Target, ferric uptake regulation protein from Tepidiphilus: MNDPDFSRCIRDAGGRVTAARLAVLRCLAAAEEPLTPDEVLEHLTQTPGHVPDRVTIYRAIDWLSAHGLVRRLATVGRAARYEPVEDREAHAHFQCRRCGQTRCLPAPSPPLPTLPPGYVAERVELVIHGLCAACRAGENA

Starting minibinder: MERLFTLSQLFDGYLIAKLSDDEEAKARFMALLRENFGDFDEELFERLLDEDDDDDFSKAFKAAERAFERRA

Folding the sequences together gives this model.
């Protein structure tokens, strides 16, 4: 996805195209894994150019999440992570209980349960909790 | 009377807690906002947050800060 696509997504959601909203979308779209708000800010402050201030970036993340352009991933005892909402198949995320790193796994195709009549699914998450390879190796060392 | 925290510090703290899905921290920051800035509540927070233009947000936030200074 490129910059004209990001601007169109923001306008289609009913919002003003701001530098902060674009910067956050670019940052999350370029990331290979979901990021916390602090990681987004860190990445943007390392990028050349004019960077909106801290509160403006956080407001942009909140706006994008509230309008369905980014997805907040559930996190137990750790900062929430964000990723762009694309027309993608459902993904599994692995969360390490030791270091907290979240990793996107290849999109699994498990059968989803059939909902009872009259129920509407708005969101489905698959999160696997465990130890990453590095943390497992450290426990055995 | 002296305030222990600025409006900016508490606003940022609540926003970070919101983004982190940390309901305990959200409750603590809202309590501090109400203690230090009287009429501040979740409705005012959401109105400031929902400003679509970042310059308009900055102006509205400064206006809120001045209004609370007058009441102190």

All structures here are models, and whether a substitution strengthened, weakened or maintained binding was computed, not measured.

## Design 1

Asp54→Glu, in the binder's fourth helix, was predicted to be damaging relative to the parent sequence (the best so far, here the starting one). Asp54 had rested against target Thr56 and formed a salt bridge with target Arg59. The longer glutamate lost both contacts and lay near the like charge of target Asp53. Binder Leu49 also let go of Arg59, and binder Asp52 lost its hydrogen bond to the target's Arg16 backbone.

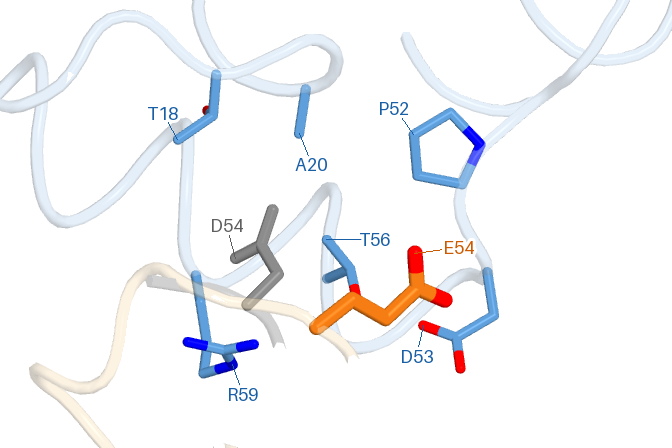
Asp54→Glu near target Thr56, Arg59 and Asp53, with the old side chain gray, the new one orange and target residues blue. Here and below, any dashes link polar atoms that lie close in one sampled model; a bond that most other predictions lack is treated as absent in the text.

## Design 2

Leu48→Asp, in the third helix, gave a large predicted loss, with no reliable binding pose. Leu48 had only grazed target Arg59, so its contacts do not explain this. The leucine may support the binder's own fold, which a short, charged side chain would do poorly.

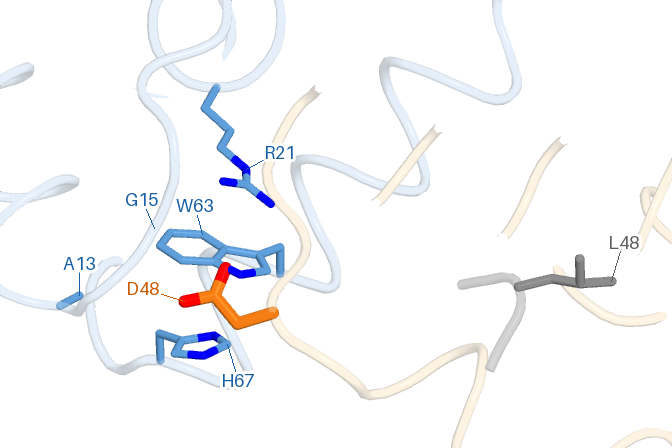
Leu48→Asp, overlaid on the parent's pose, with target Arg21, Trp63 and His67.

## Design 3

With Lys18→Met in the first helix, computed binding fell sharply and the binder could not be placed with confidence. Lys18 had lain against target Asp62 and formed a salt bridge with it. Methionine is similarly long but neutral, which suggests that the positive charge mattered.

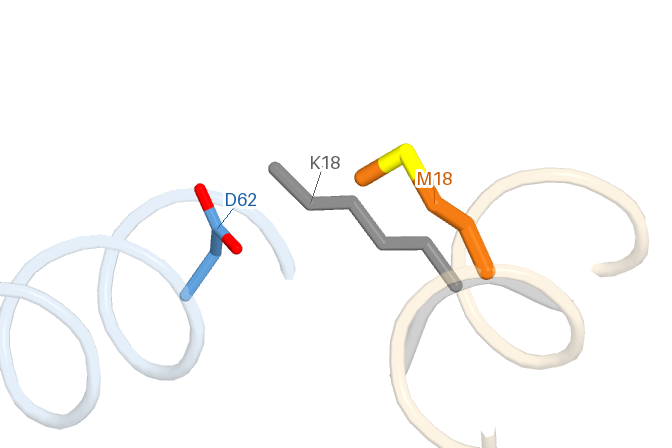
Lys18→Met beside target Asp62.

## Design 4

Leu49→Ala, in the third helix, was predicted to diminish binding greatly and left the pose uncertain. Leu49 had held target Arg59 through both a backbone hydrogen bond and close packing. Alanine can still offer that backbone bond, so the missing hydrophobic bulk was the likelier cause.

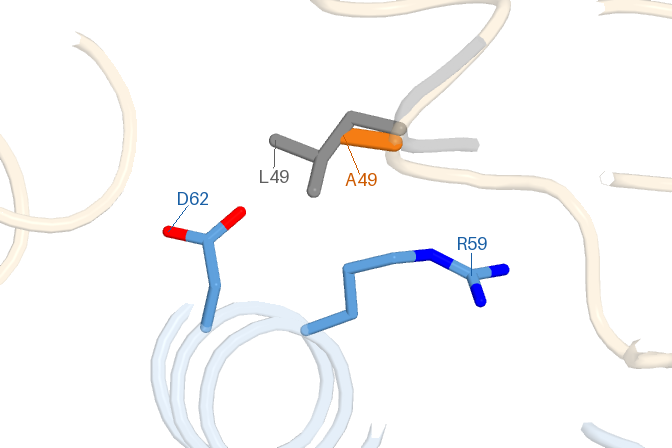
Leu49→Ala with target Arg59 and Asp62.

## Design 5

Ser20→Ala + Asp54→Glu brought computed binding down. Position 20, in the first helix, went from brushing target Arg78, Ala79 and Ala80 to brushing only Arg78 and Ala80. Glu54 stayed against target Thr56 and hydrogen-bonded to it, but lacked the salt bridge to Arg59. Since Glu54 alone had also been unfavorable, the alanine's effect remained unclear.

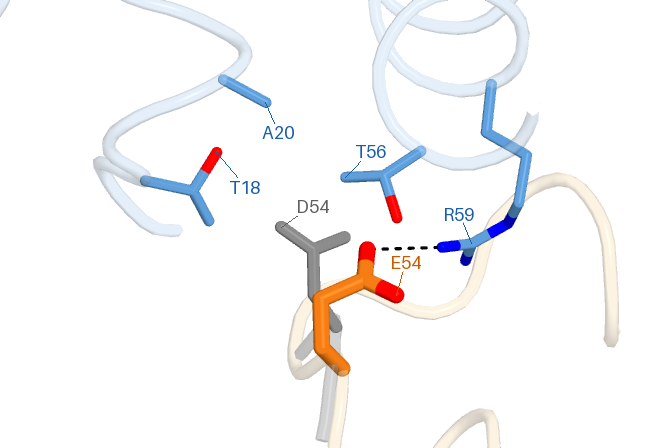
Asp54→Glu with target Thr18, Ala20, Thr56 and Arg59.

## Design 6

Asp54→Ser was predicted to be severely damaging, and no dependable complex emerged. Serine is small and polar but cannot form a salt bridge with target Arg59. Together with the glutamate results, this suggested that the site needed both aspartate's charge and its short reach.

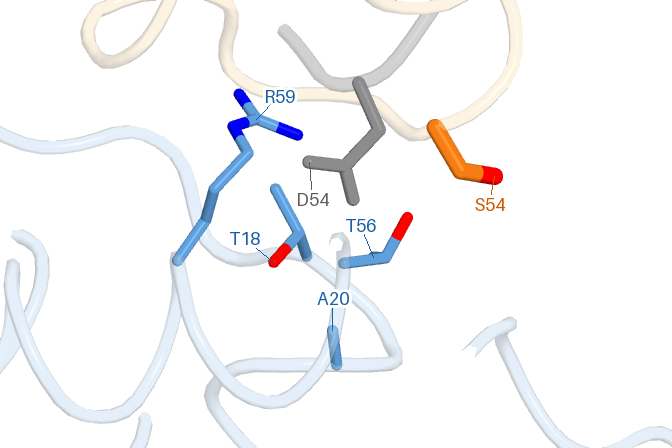
Asp54→Ser near target Thr56 and Arg59.

## Design 7

Leu19→Arg sent computed binding far down, without a credible pose. From the first helix, Leu19 had nestled among target Pro37, Tyr58, Ile61, Asp62 and Tyr82, with its backbone hydrogen-bonded to Tyr82. This mostly nonpolar pocket probably could not accommodate a long, charged side chain, even with Asp62 nearby.

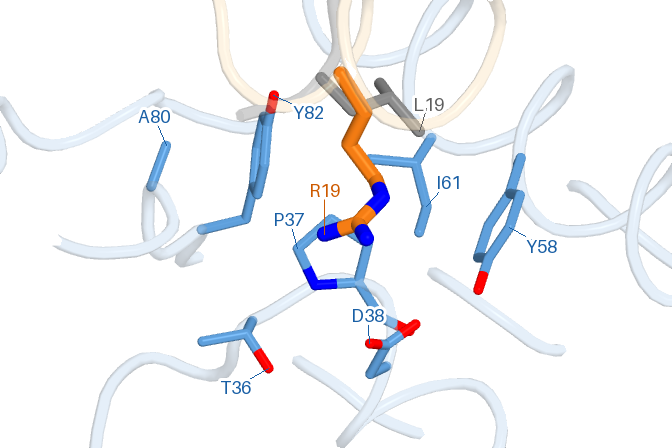
Leu19→Arg, overlaid on the parent's pose, among target Pro37, Tyr58, Ile61 and Tyr82.

## Design 8

Leu49→Pro produced a heavy predicted loss and an unresolved binding mode. Like alanine, proline lacks the reach of the leucine that had lain against target Arg59. It may also have distorted the third helix, whose backbone hydrogen-bonded to that arginine.

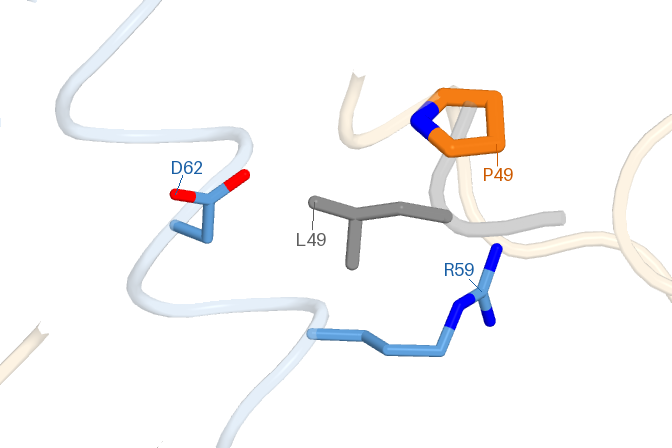
Leu49→Pro, overlaid on the parent's pose, with target Arg59 and Asp62.

## Design 9

Leu15→Ile + Asp53→Ile was predicted to diminish binding sharply, and the model settled on no convincing arrangement. Leu15, in the first helix, had contacted target Tyr58 and Arg59, while binder Asp53, in a loop, had formed a salt bridge with target Arg16. Altered shape at the first site or lost charge at the second could have been responsible.

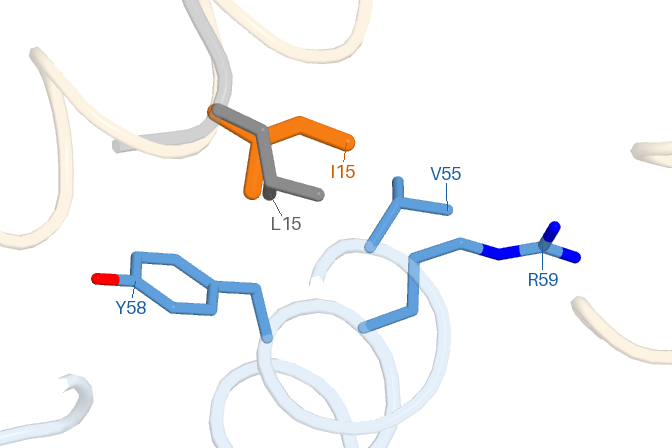
Leu15→Ile with target Val55, Tyr58 and Arg59.

## Design 10

For Leu19→Ile + Leu49→Glu, computed binding dropped steeply and the docking was unreliable. Isoleucine branches closer to the backbone and may have fitted the pocket around target Tyr58 poorly. Glutamate offered target Arg59 an opposite charge but removed the leucine's nonpolar surface. The two effects could not be separated.

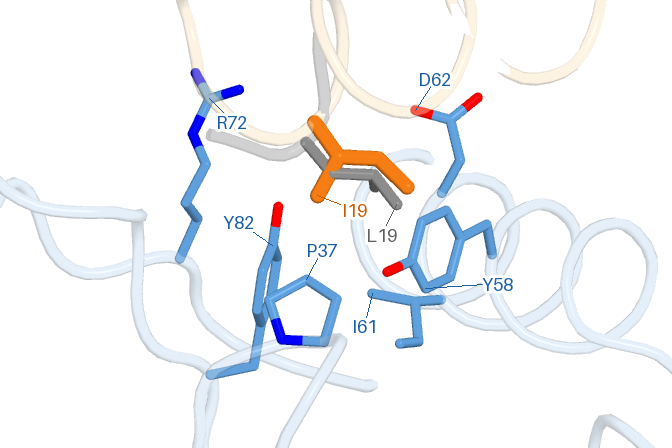
Leu19→Ile among target Pro37, Tyr58, Ile61, Asp62 and Tyr82.

## Design 11

Leu49→Pro + Glu51→Arg was predicted to be highly damaging, with no trustworthy pose. Both original residues had hydrogen-bonded to target Arg59 through their backbones. An arginine at loop position 51 might repel Arg59, but Pro49 alone had already caused a large predicted loss, so the arginine could not be judged.

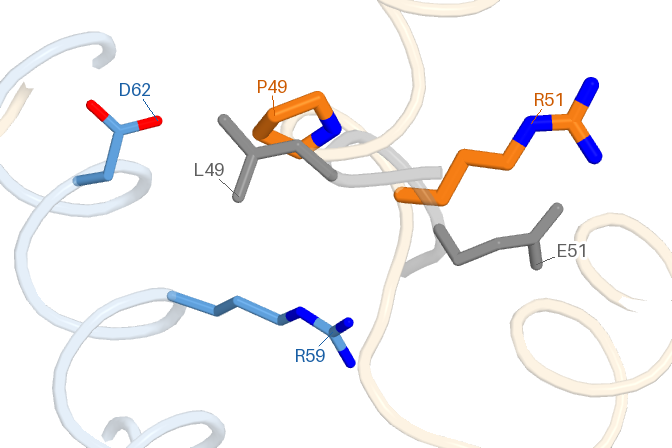
Leu49→Pro + Glu51→Arg with target Arg59 and Asp62.

## Design 12

Ile16→Leu + Ser20→Asn, both in the first helix, was predicted to boost binding greatly and became the parent sequence. Leu16 kept isoleucine's contact with target Tyr58 and also reached Pro37. Where serine had merely skimmed a target loop, Asn20 settled against Ala79 and hydrogen-bonded to the Ala80 backbone. Binder Asp12 also gained contact with target Val55. Wider nonpolar contact and an amide able to reach the loop could both have helped, but neither substitution was tried alone.

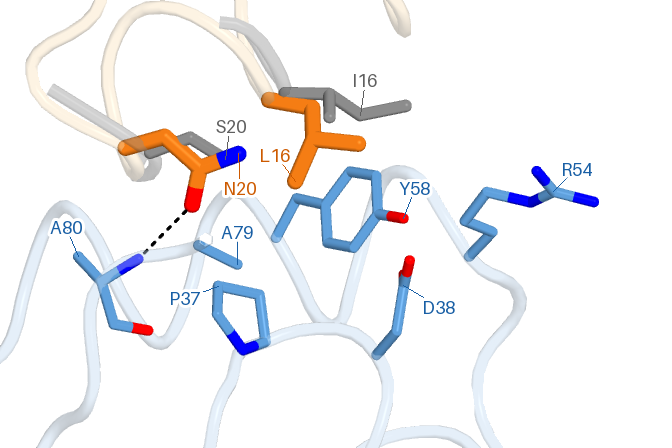
Ile16→Leu + Ser20→Asn with target Pro37, Tyr58, Ala79 and Ala80.

## Design 13

Asp53→Val led to a large predicted loss against the new parent sequence. Valine gave up the salt bridge with target Arg16 and kept only a glancing contact. Neighboring binder Asp54 also lost its hold on target Thr56 and Arg59, suggesting that the acidic loop residue helped position the start of the fourth helix.

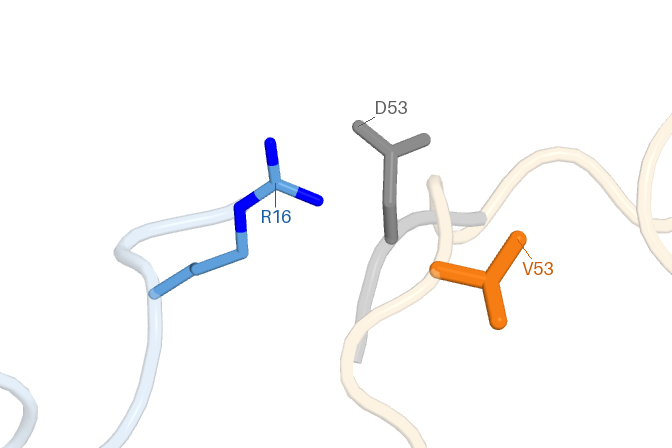
Asp53→Val beside target Arg16.

## Design 14

Ser8→Gln, in the first helix, was predicted to be advantageous and was carried forward with Leu16 and Asn20. Ser8 had made no consistent contact with the target, and Gln8 only just reached target Val55. So light a touch hardly explains the gain, though glutamine's greater preference for helices may have contributed.

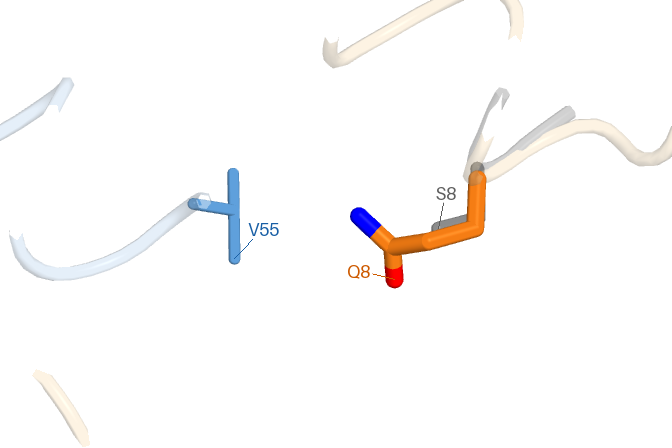
Ser8→Gln near target Val55.

## Design 15

Leu16→Glu drove computed binding far down. Glutamate formed a salt bridge with target Arg54 but gave up leucine's contacts with Pro37 and Tyr58. Binder Asp12 lost contact with target Arg54 and Val55, the backbone hydrogen bond to Arg59 shifted from binder Leu49 to Leu48, and binder Lys18 moved closer against target Asp62. The new charge pair apparently could not replace the nonpolar packing.

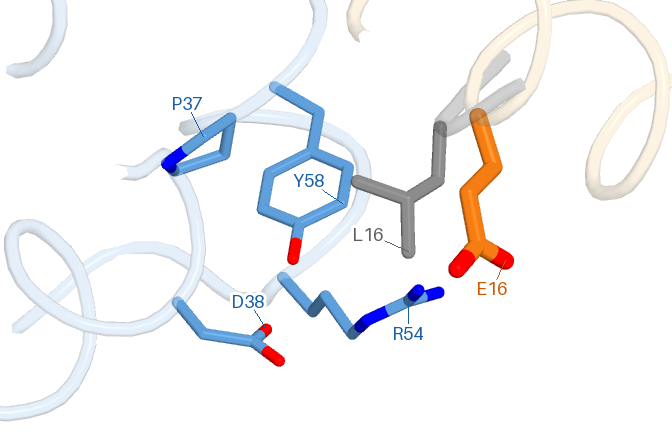
Leu16→Glu with target Pro37, Asp38, Arg54 and Tyr58.

## Design 16

Asn20→Met + Glu51→Asp was predicted to diminish binding substantially. Met20 still lay against target Ala79 but had no amide to bond with the Ala80 backbone, whereas Asp51 kept its backbone hydrogen bond to target Arg59. Binder Asp12 traded its contact with target Val55 for a salt bridge with Arg54. The missing Ala80 bond was a plausible cause, although the substitutions were not isolated.

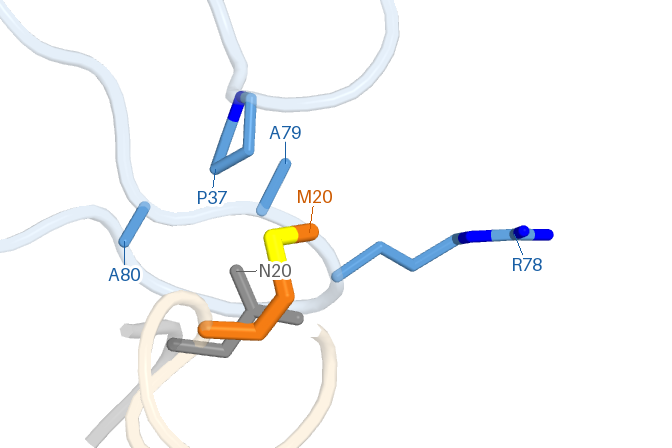
Asn20→Met with target Pro37, Arg78, Ala79 and Ala80.

## Design 17

Asp12→Glu + Asp54→Glu gave a steep predicted loss. In the first helix, Glu12 preserved the contacts with target Arg54 and Val55. Binder Glu54 this time kept the Arg59 salt bridge and added a hydrogen bond to Thr56, and binder Lys18 gained packing against target Asp62. However, binder Leu49 lost both its contacts with Arg59, so keeping the salt bridge was apparently not enough.

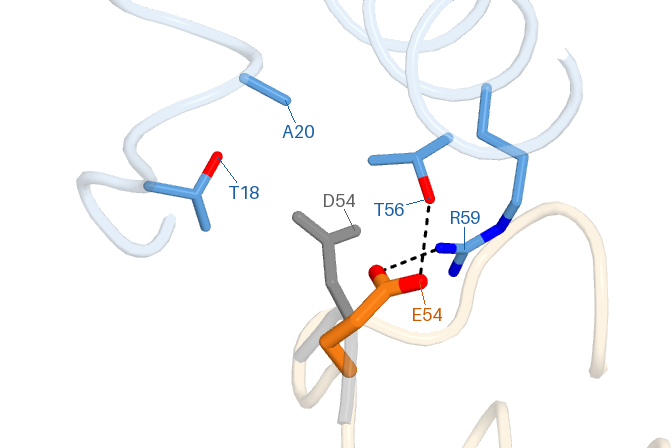
Asp54→Glu near target Thr56 and Arg59, with Thr18 and Ala20.

## Design 18

Asp54→Glu, made alone in the current parent sequence, was predicted to be strongly damaging. Glutamate left target Thr56 and Arg59 for Thr18. As in the previous design, binder Lys18 gained packing against target Asp62 while Leu49 disengaged from Arg59. This substitution could therefore account for the loss there without Glu12, probably because its extra length disturbed the arrangement around Arg59.

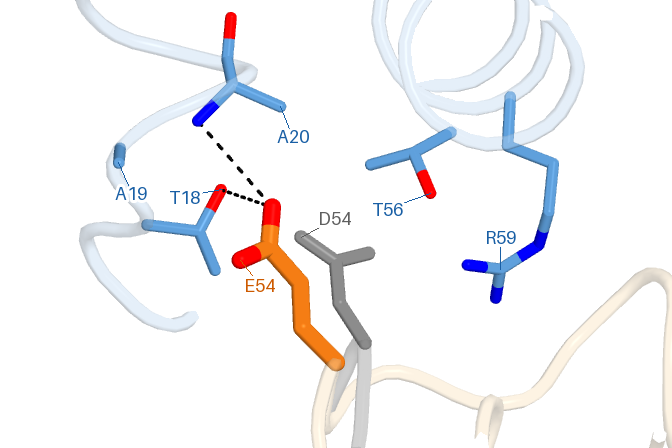
Asp54→Glu with target Thr18, Ala19, Ala20, Thr56 and Arg59.

## What the predictions favor

Design 14 was the best overall. It carried Ser8→Gln + Ile16→Leu + Ser20→Asn, had a confidently modelled interface and was predicted to bind far better than the starting sequence.

Final sequence: MERLFTLQQLFDGYLLAKLNDDEEAKARFMALLRENFGDFDEELFERLLDEDDDDDFSKAFKAAERAFERRA

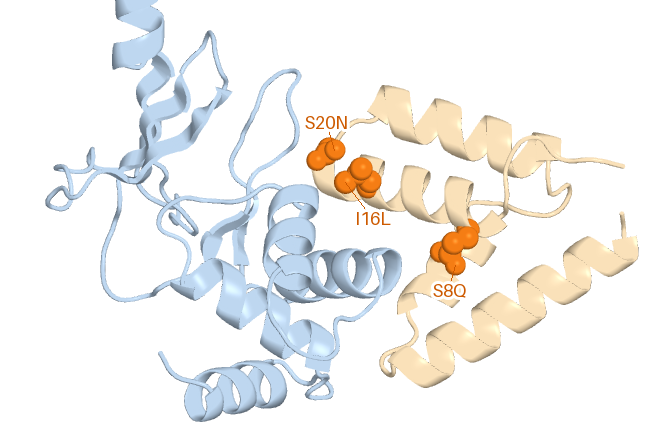
The final complex, with the target pale blue, the binder pale orange and the substituted side chains as orange spheres.

Along the binder's first helix, the predictions favor a nonpolar face: Phe11 against target Val55, and Leu15, Leu16 and Leu19 around target Tyr58, with the last two also reaching Pro37. They favor polar residues at its edges, namely Lys18 to pair with target Asp62, Asn20 to bond with the target's Ala80 backbone, and glutamine at position 8. Binder Asp21, never varied, adds a salt bridge with target Arg72.

Around target Arg59, they favor leucine at binder position 49, a backbone hydrogen bond from position 51 and specifically aspartate at 54, with the untested Phe57 alongside. Binder Asp52 and Asp53 suit the target's basic Arg21 and Arg16, and Leu48 is worth keeping despite its slight contact.

The predictions argue against charge at binder positions 16, 19 and 48, alanine or proline at 49, removing the charge at 18, 53 or 54, and lengthening Asp54 to glutamate.